Researcher: How does a binder hold on to a small hydrophobic patch ringed by charges of both signs? That is the problem at this site on purine nucleoside phosphorylase from Eubacteriales, where alanine, valine and leucine lie among glutamates and arginines.

The target sequence is: MEWEWVKEGQAYLRLNWGEQVEAGFSSREGGVSTGAFASLNLGLHVGDEAAAVLVNRERWLGVWGAGRRDAVVGEQVHGTEVVWVTDAEAGRGSGELGSALPGVDGLLTQSSLGLMAFFADCTPLYFYDPTIRAVALAHAGWRGTAGKIALRVLAALAERGGKAGDVRVAVGPSIGPCCYEVDERVAAHFRREFSETPFLQATRPGHYRLDLWRANLETLVGAGVWRSRIATAGLCTSCQPEHFYSHRRDGVPTGRMAAWIRLKTRESEDRGQIRGRRQEVRGQKGRNRAGGSRQYEP

The starting design, an 86-residue minibinder, is: GGSSAENAAIARELQADYDAVLALYEKSQVALAQLKAEYRRLRRQGKAQSKRGRKVASQIRGVRRQLRGMARYMEMTVARMEAVAQ

Co-folded model of the target and the binder:
Amino acid sequence: MEWEWVKEGQAYLRLNWGEQVEAGFSSREGGVSTGAFASLNLGLHVGDEAAAVLVNRERWLGVWGAGRRDAVVGEQVHGTEVVWVTDAEAGRGSGELGSALPGVDGLLTQSSLGLMAFFADCTPLYFYDPTIRAVALAHAGWRGTAGKIALRVLAALAERGGKAGDVRVAVGPSIGPCCYEVDERVAAHFRREFSETPFLQATRPGHYRLDLWRANLETLVGAGVWRSRIATAGLCTSCQPEHFYSHRRDGVPTGRMAAWIRLKTRESEDRGQIRGRRQEVRGQKGRNRAGGSRQYEP
Amino acid sequence: GGSSAENAAIARELQADYDAVLALYEKSQVALAQLKAEYRRLRRQGKAQSKRGRKVASQIRGVRRQLRGMARYMEMTVARMEAVAQ
């Protein structure tokens, strides 16, 4: 099972992509926030106490053996821009909002830097390209999905020699078609971008159930990702208030979950052999700031 | 590793983090005391098992869990400051 509930101090979803990648999605459980943010709110822009978010983020990063300086965050502006990052960006946006990478909704890296993004219903898309050894994380609300941010990620991978046929993709917990009703304005954006829209189903006059999971799957398969390499969690954030914050269900204020993905460093030293080179400093620990994007879901 | 100047900067950031969490911890202790006082009043009125009494009891348990989480964070932060000072 690629997606698995884990409870090791706190409940979260783990994406089982083997020894080369660690990835997952937080729940709302196991933090220090109160009220509408109870209890593991990871977003800074939602009106929670910044000190509580700081504690919560340390706990979440601790699941991965990471600190703030191991992570990087984009602004999440509901666009389709994606950017490659290196260790030079370590810690941006993870401890404070002002340093988040501006104007982007997706991040890619070939380093051991952790990619982190925040959610309350929007769709997290996880990418692993084993051929070029790269990971990516994208924030896909309805605007990013209609604008095909998944293609922007695949194009960025291709620029470095990646091929869609080699890529693994996961679709994380997010609002499902059971709960996500949209109007004609939103539906029209999808009809302009997709020749067929099986992910829109009429409900009442001028309104539709929108299946963002399916819309992203159609984009990925159309671009050459094998359907068998796309793992959908199939968990609606609106339907499970005990596990997830949901903007659609709860309105303002509510908290944020986080997605995480990182390439794992593989220890290759052979026991009993002498290495003749200086020990190198491994990766970097970034300074964390309490920071989410200024992302809001309509 | 990092330079002595970098380590001093990291230590100052950790101290600021610690102070912010301590302030919230102290506010949460006050909130706990208020909830406990309210629960005692409800109990004296025979309302401990009422809807409000059960809600206050649940809030007390929640705040106690949150205080433990903040205490753990502060302990870990002190350990990190000591490690950086080495």

Modeller: The binder meets the site with two helices. Its V21, L24, M70 and Y73 cover the nonpolar surface, its E13, D17, K27 and R80 form salt bridges, and its Q66 hydrogen-bonds to a target loop. All structures and outcomes here are computed predictions of the interface, not measurements.

Researcher: The first round tries R80G, in the binder's second helix. What happens?

Modeller: It is predicted to bind far worse than the start. R80 forms a salt bridge with target E58, and with glycine the binder cannot be placed reliably. Glycine removes the charge and tends to loosen helices, and either effect could contribute. The start remains the running best.

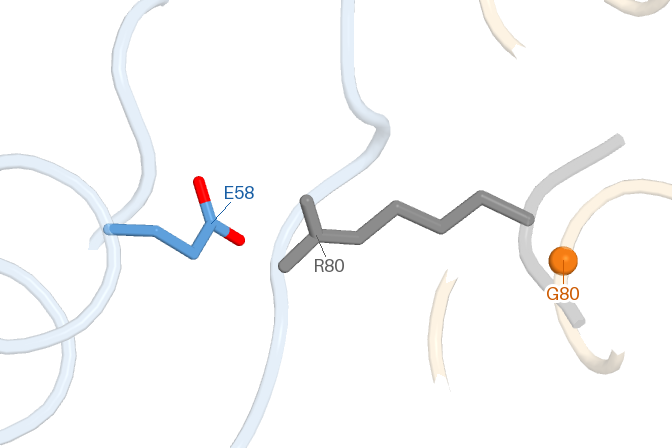
R80G near target E58, with the old side chain in gray, the new residue in orange and the target's residues in blue. The close-ups each come from a single predicted structure, whose polar contacts are dashed; the discussion ignores those that don't recur across predictions.

Researcher: What about K27R, in the first helix?

Modeller: Predicted binding is about the same, so the substitution is not kept. The binder shifts its position, but arginine pairs with target E49 as lysine does. Either long, positive side chain seems to serve.

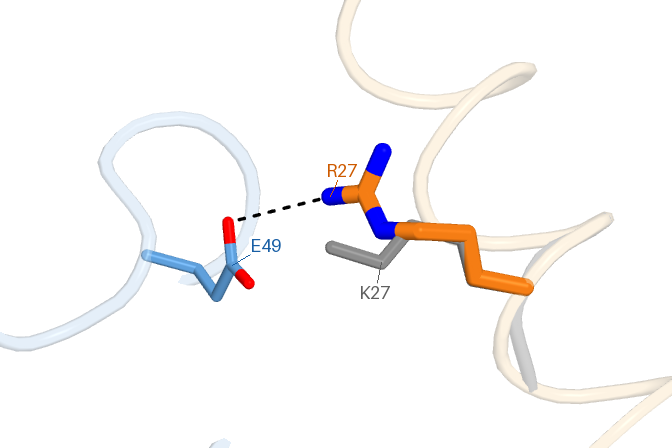
K27R and target E49, with the old binder laid onto the new pose.

Researcher: How does Q66I fare, in the second helix?

Modeller: This variant is predicted to bind much worse, and Q66 stays. Glutamine rests against target V32 and hydrogen-bonds to the backbone of target S33. Isoleucine's side chain cannot make that bond, which may be why no dependable bound arrangement emerges.

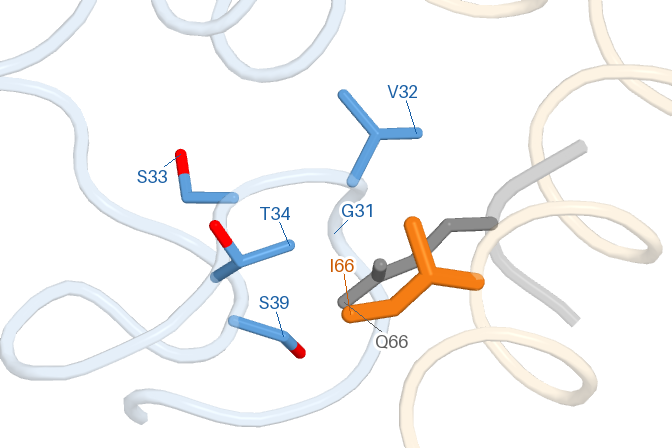
Q66I beside target V32, S33 and T34.

Researcher: And E13D, in the first helix?

Modeller: It is predicted to bind worse and is dropped. E13 forms a salt bridge with target R69. Aspartate keeps the charge but is one methylene shorter, so it may struggle to reach, although the variant's placement is too uncertain to show this.

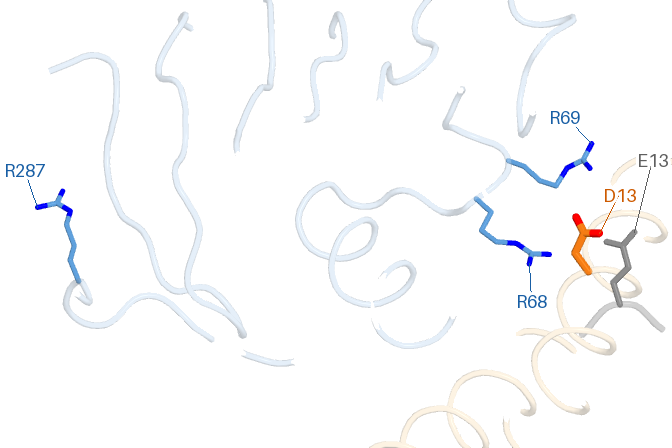
E13D with target R68, R69 and R287.

Researcher: What does D17E do, one turn along?

Modeller: The prediction is for far worse binding, so D17 stays. Aspartate lies against target L54 while pairing with target R68, and the glutamate variant has no trustworthy pose. The extra methylene plausibly puts the charge out of position. Preserving charge does not guarantee preserving geometry.

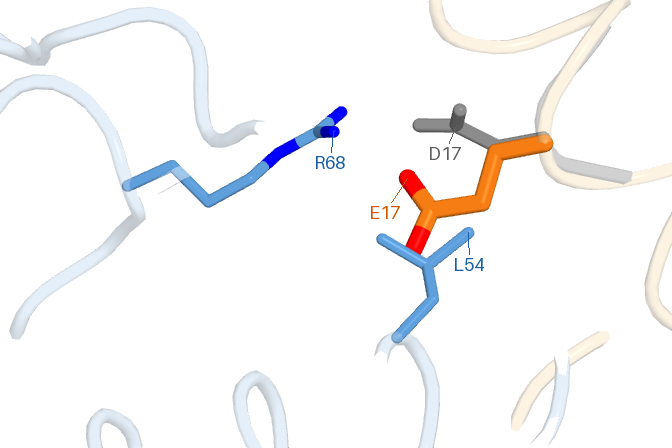
D17E with target L54 and R68, the variant laid onto the earlier design's pose.

Researcher: Next is L24V, also in the first helix.

Modeller: Valine is predicted to bind much worse, leaving the start as the running best. Leucine covers target A51 and A52, whose small side chains leave the binder to do the reaching. The variant cannot be positioned with confidence, but valine is shorter and less suited to a helix, and both may matter.

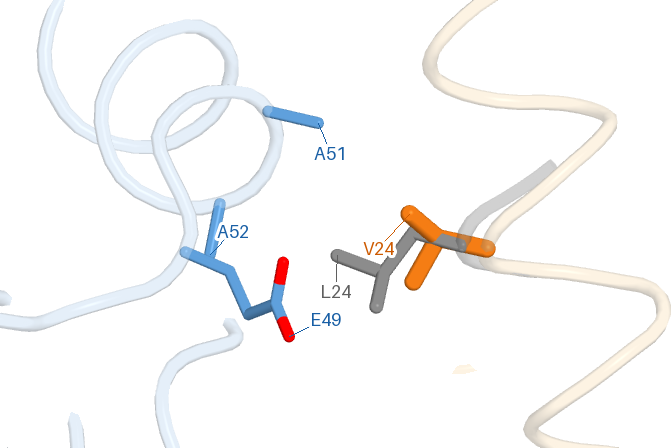
L24V with target E49, A51 and A52, the variant laid onto the earlier design's pose.

Researcher: What comes of Y73F, in the second helix?

Modeller: It is predicted to bind better and becomes the running best. Both rings sit against target L54, V55 and E58, and elsewhere binder E13 gains a contact with target R68. The ring's unchanged partners do not explain the gain, though shedding a hydroxyl may make it easier to bury.

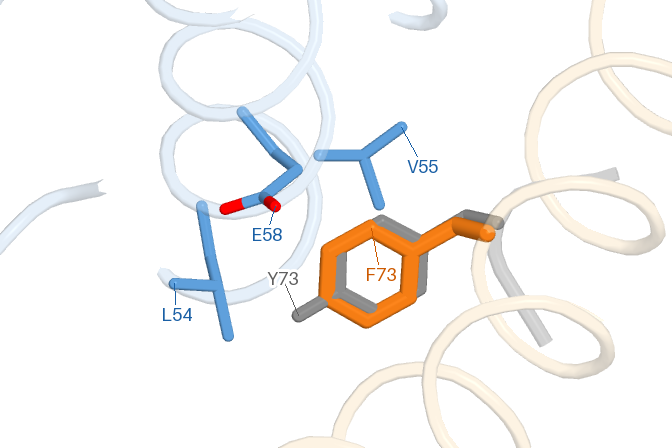
Y73F against target L54, V55 and E58.

Researcher: On that background, what does K27L do?

Modeller: Predicted binding is far worse, and lysine is retained. Leucine cannot replace the salt bridge to target E49, and the binder no longer has a reliable placement. A nonpolar group is probably a poor neighbour for that carboxylate.

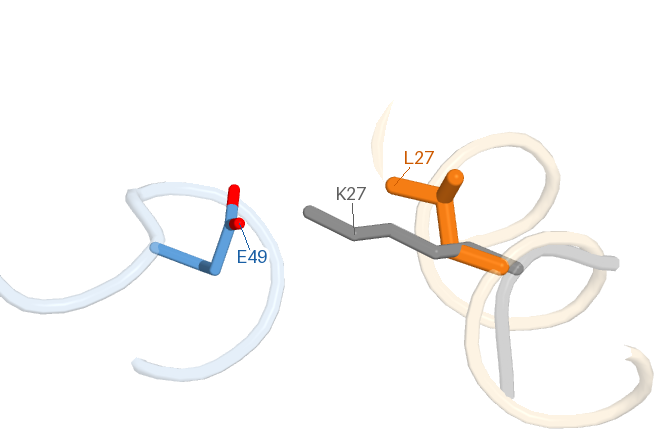
K27L and target E49, the variant laid onto the earlier design's pose.

Researcher: How about R80H?

Modeller: It is predicted to bind worse than the running best and is set aside. Histidine loses arginine's bridge to target E58 and finds no consistent partner. The binder also shifts, and its E13 loses both packing and a salt bridge with target R68. Histidine is likely too short and too seldom charged to stand in.

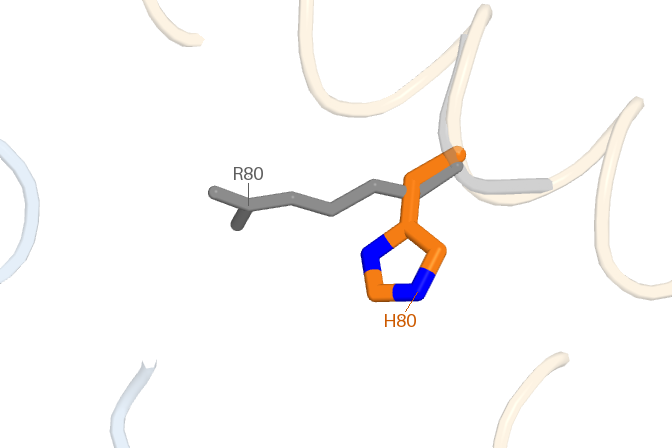
R80H, with the old binder laid onto the new pose and no target residue close enough to draw.

Researcher: And K27H?

Modeller: Here the design is predicted to bind much worse, so K27 stays. Its pose is uncertain, and a mostly neutral histidine would offer target E49 little in place of lysine's charge. Together with arginine and leucine, this suggests that the position needs a positive charge on a long side chain.

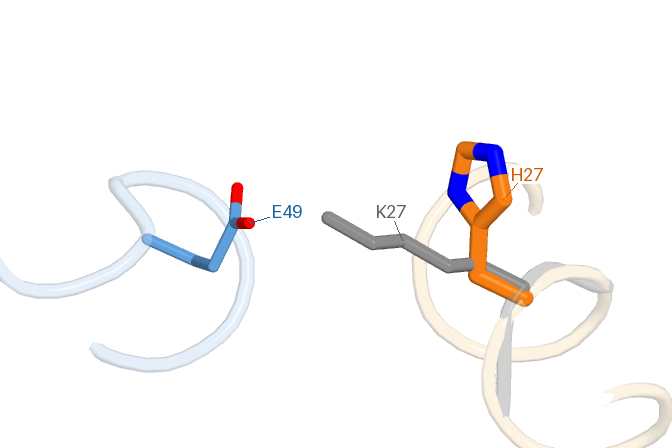
K27H and target E49, the variant laid onto the earlier design's pose.

Researcher: What is the result for L24M?

Modeller: Methionine is predicted to bind worse and is not adopted. In the running best, leucine touches target E49, A51 and A52, whereas the variant's contacts cannot be trusted. Methionine and valine are both hydrophobic, so leucine's particular shape appears to count.

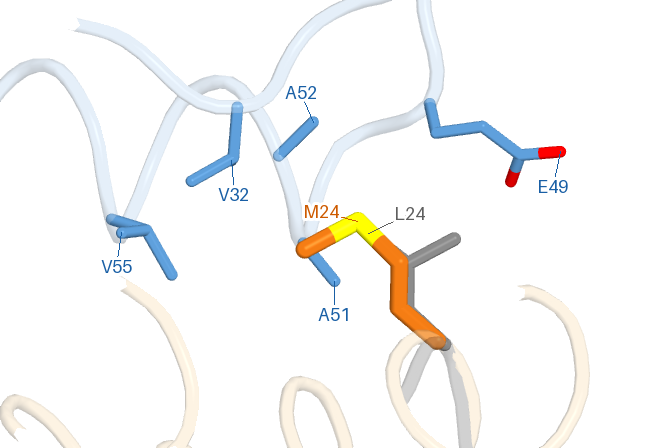
L24M near target E49, A51 and A52, the variant laid onto the earlier design's pose.

Researcher: The next round combines G1A/A20M/L24W/R80K. How does it compare?

Modeller: The combination is predicted to bind far worse, and none of it carries forward. Beforehand, binder G1 sits in a loop with no regular target partner, A20 grazes target A51, L24 covers its usual patch and R80 pairs with target E58. Afterwards there is no credible pose. Tryptophan may crowd the surface, or lysine may fall short, but no single substitution can be blamed.

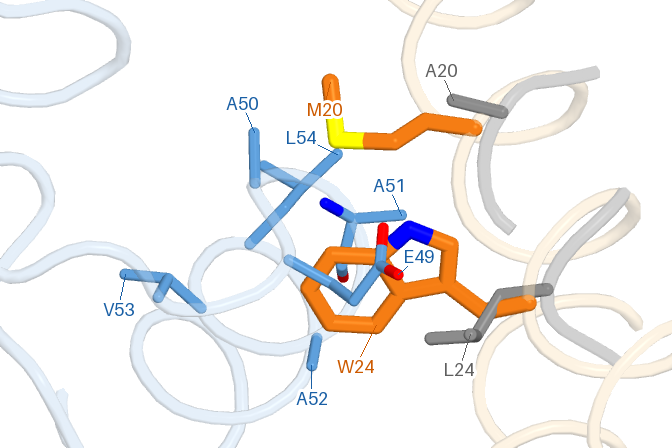
L24W and A20M near target E49, A51, A52 and L54, the variant laid onto the earlier design's pose.

Researcher: What happens with F73N?

Modeller: Much worse binding is predicted, so F73 remains. Its ring spans target L54, V55 and E58, and with asparagine the binder's position is unresolved. A small polar amide presumably cannot cover the surface that either aromatic ring does.

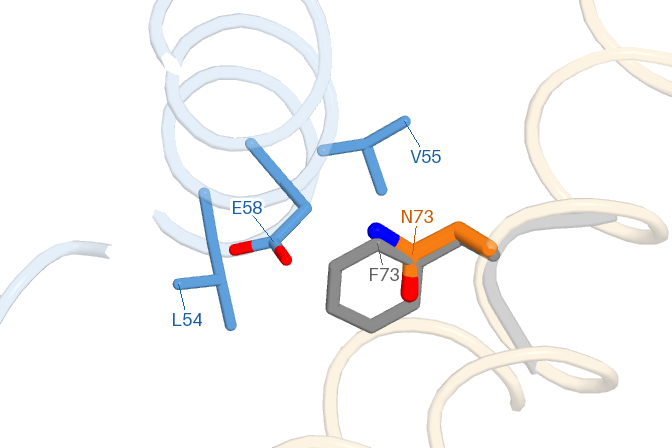
F73N with target L54, V55 and E58, the variant laid onto the earlier design's pose.

Researcher: And M70L, in the second helix?

Modeller: This one is predicted to bind far better, and it joins Y73F in the running best. Methionine and leucine both lie against target V32, so the contacts alone do not account for so large a gain. Leucine may fit more snugly, with less flexibility to lose on binding.

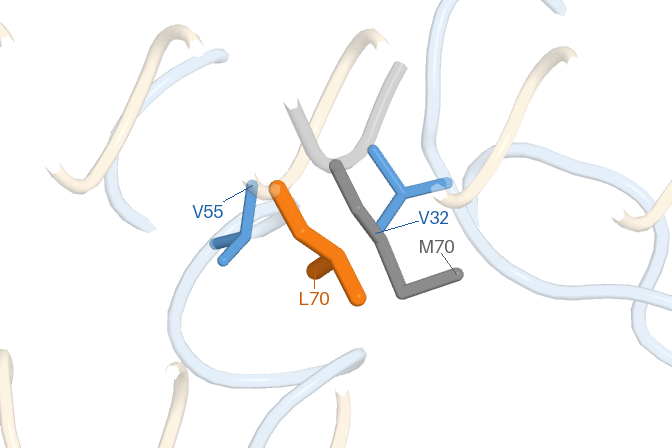
M70L with target V32 and V55.

Researcher: How does A5S/A20L/R52Q/R72E fare?

Modeller: The set is predicted to bind better, and all four substitutions enter the running best. In the first helix, L20 settles against target A51, which alanine only brushes. In the second, E72 forms a salt bridge with target R59, where R72 has no lasting contact and carries a like charge. Binder positions 5 and 52 have no consistent target partner before or after. The new contacts are plausible causes, but neither is tested alone.

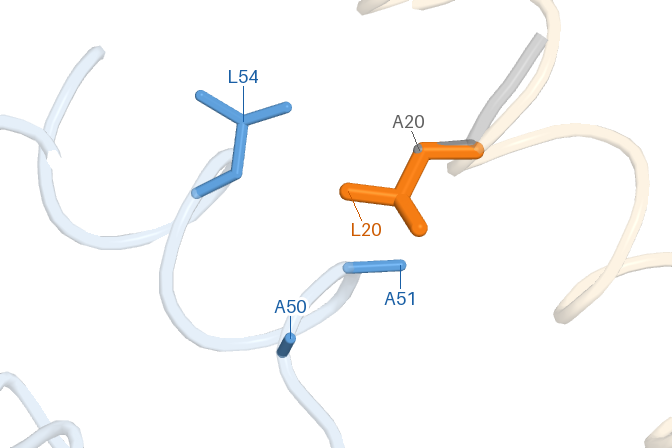
A20L beside target A50, A51 and L54.

Researcher: What does K27R do in this setting?

Modeller: Predicted binding is essentially unchanged, and lysine stays. Arginine again preserves the salt bridge with target E49, which supports the idea that charge and reach matter more than the exact end group.

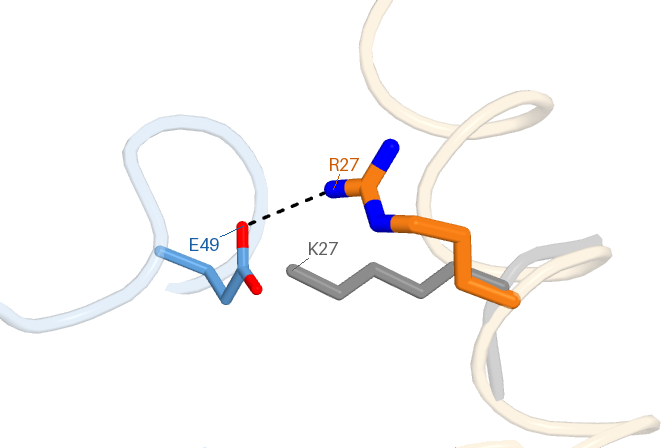
K27R beside target E49.

Researcher: Which design ranks highest overall?

Modeller: The one carrying A5S/A20L/R52Q/M70L/R72E/Y73F. It is predicted to bind far better than the start, and its interface is modelled with confidence.

Its sequence is: GGSSSENAAIARELQADYDLVLALYEKSQVALAQLKAEYRRLRRQGKAQSKQGRKVASQIRGVRRQLRGLAEFMEMTVARMEAVAQ

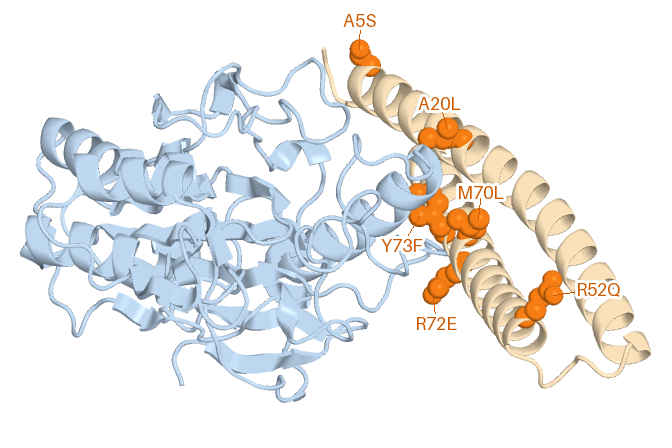
The whole final complex, with the target in pale blue, the binder in pale orange and the side chains that differ from the start as orange spheres.

Researcher: So what does this target want from a binder?

Modeller: The predictions favor a closely fitted hydrophobic centre. That means leucine at binder position 70 against target V32, phenylalanine at 73 over target L54, V55 and E58, and leucine at 24 over target A51 and A52. Binder L20 and V21 extend the cover on target A51 and V55, though L20 is supported only as part of a group and V21 is never varied.

Around that centre, they favor complementary charges of suitable length: binder E13 for target R69, D17 for target R68, lysine or arginine at 27 for target E49, R80 for target E58 and, less certainly, E72 for target R59. Binder Q66 supplies a hydrogen bond to the target's loop backbone, at V32 in the final design.

They disfavor removing those charges or that amide, exchanging aspartate and glutamate at 13 or 17, putting valine or methionine at 24, and replacing the ring at 73 with a small polar side chain.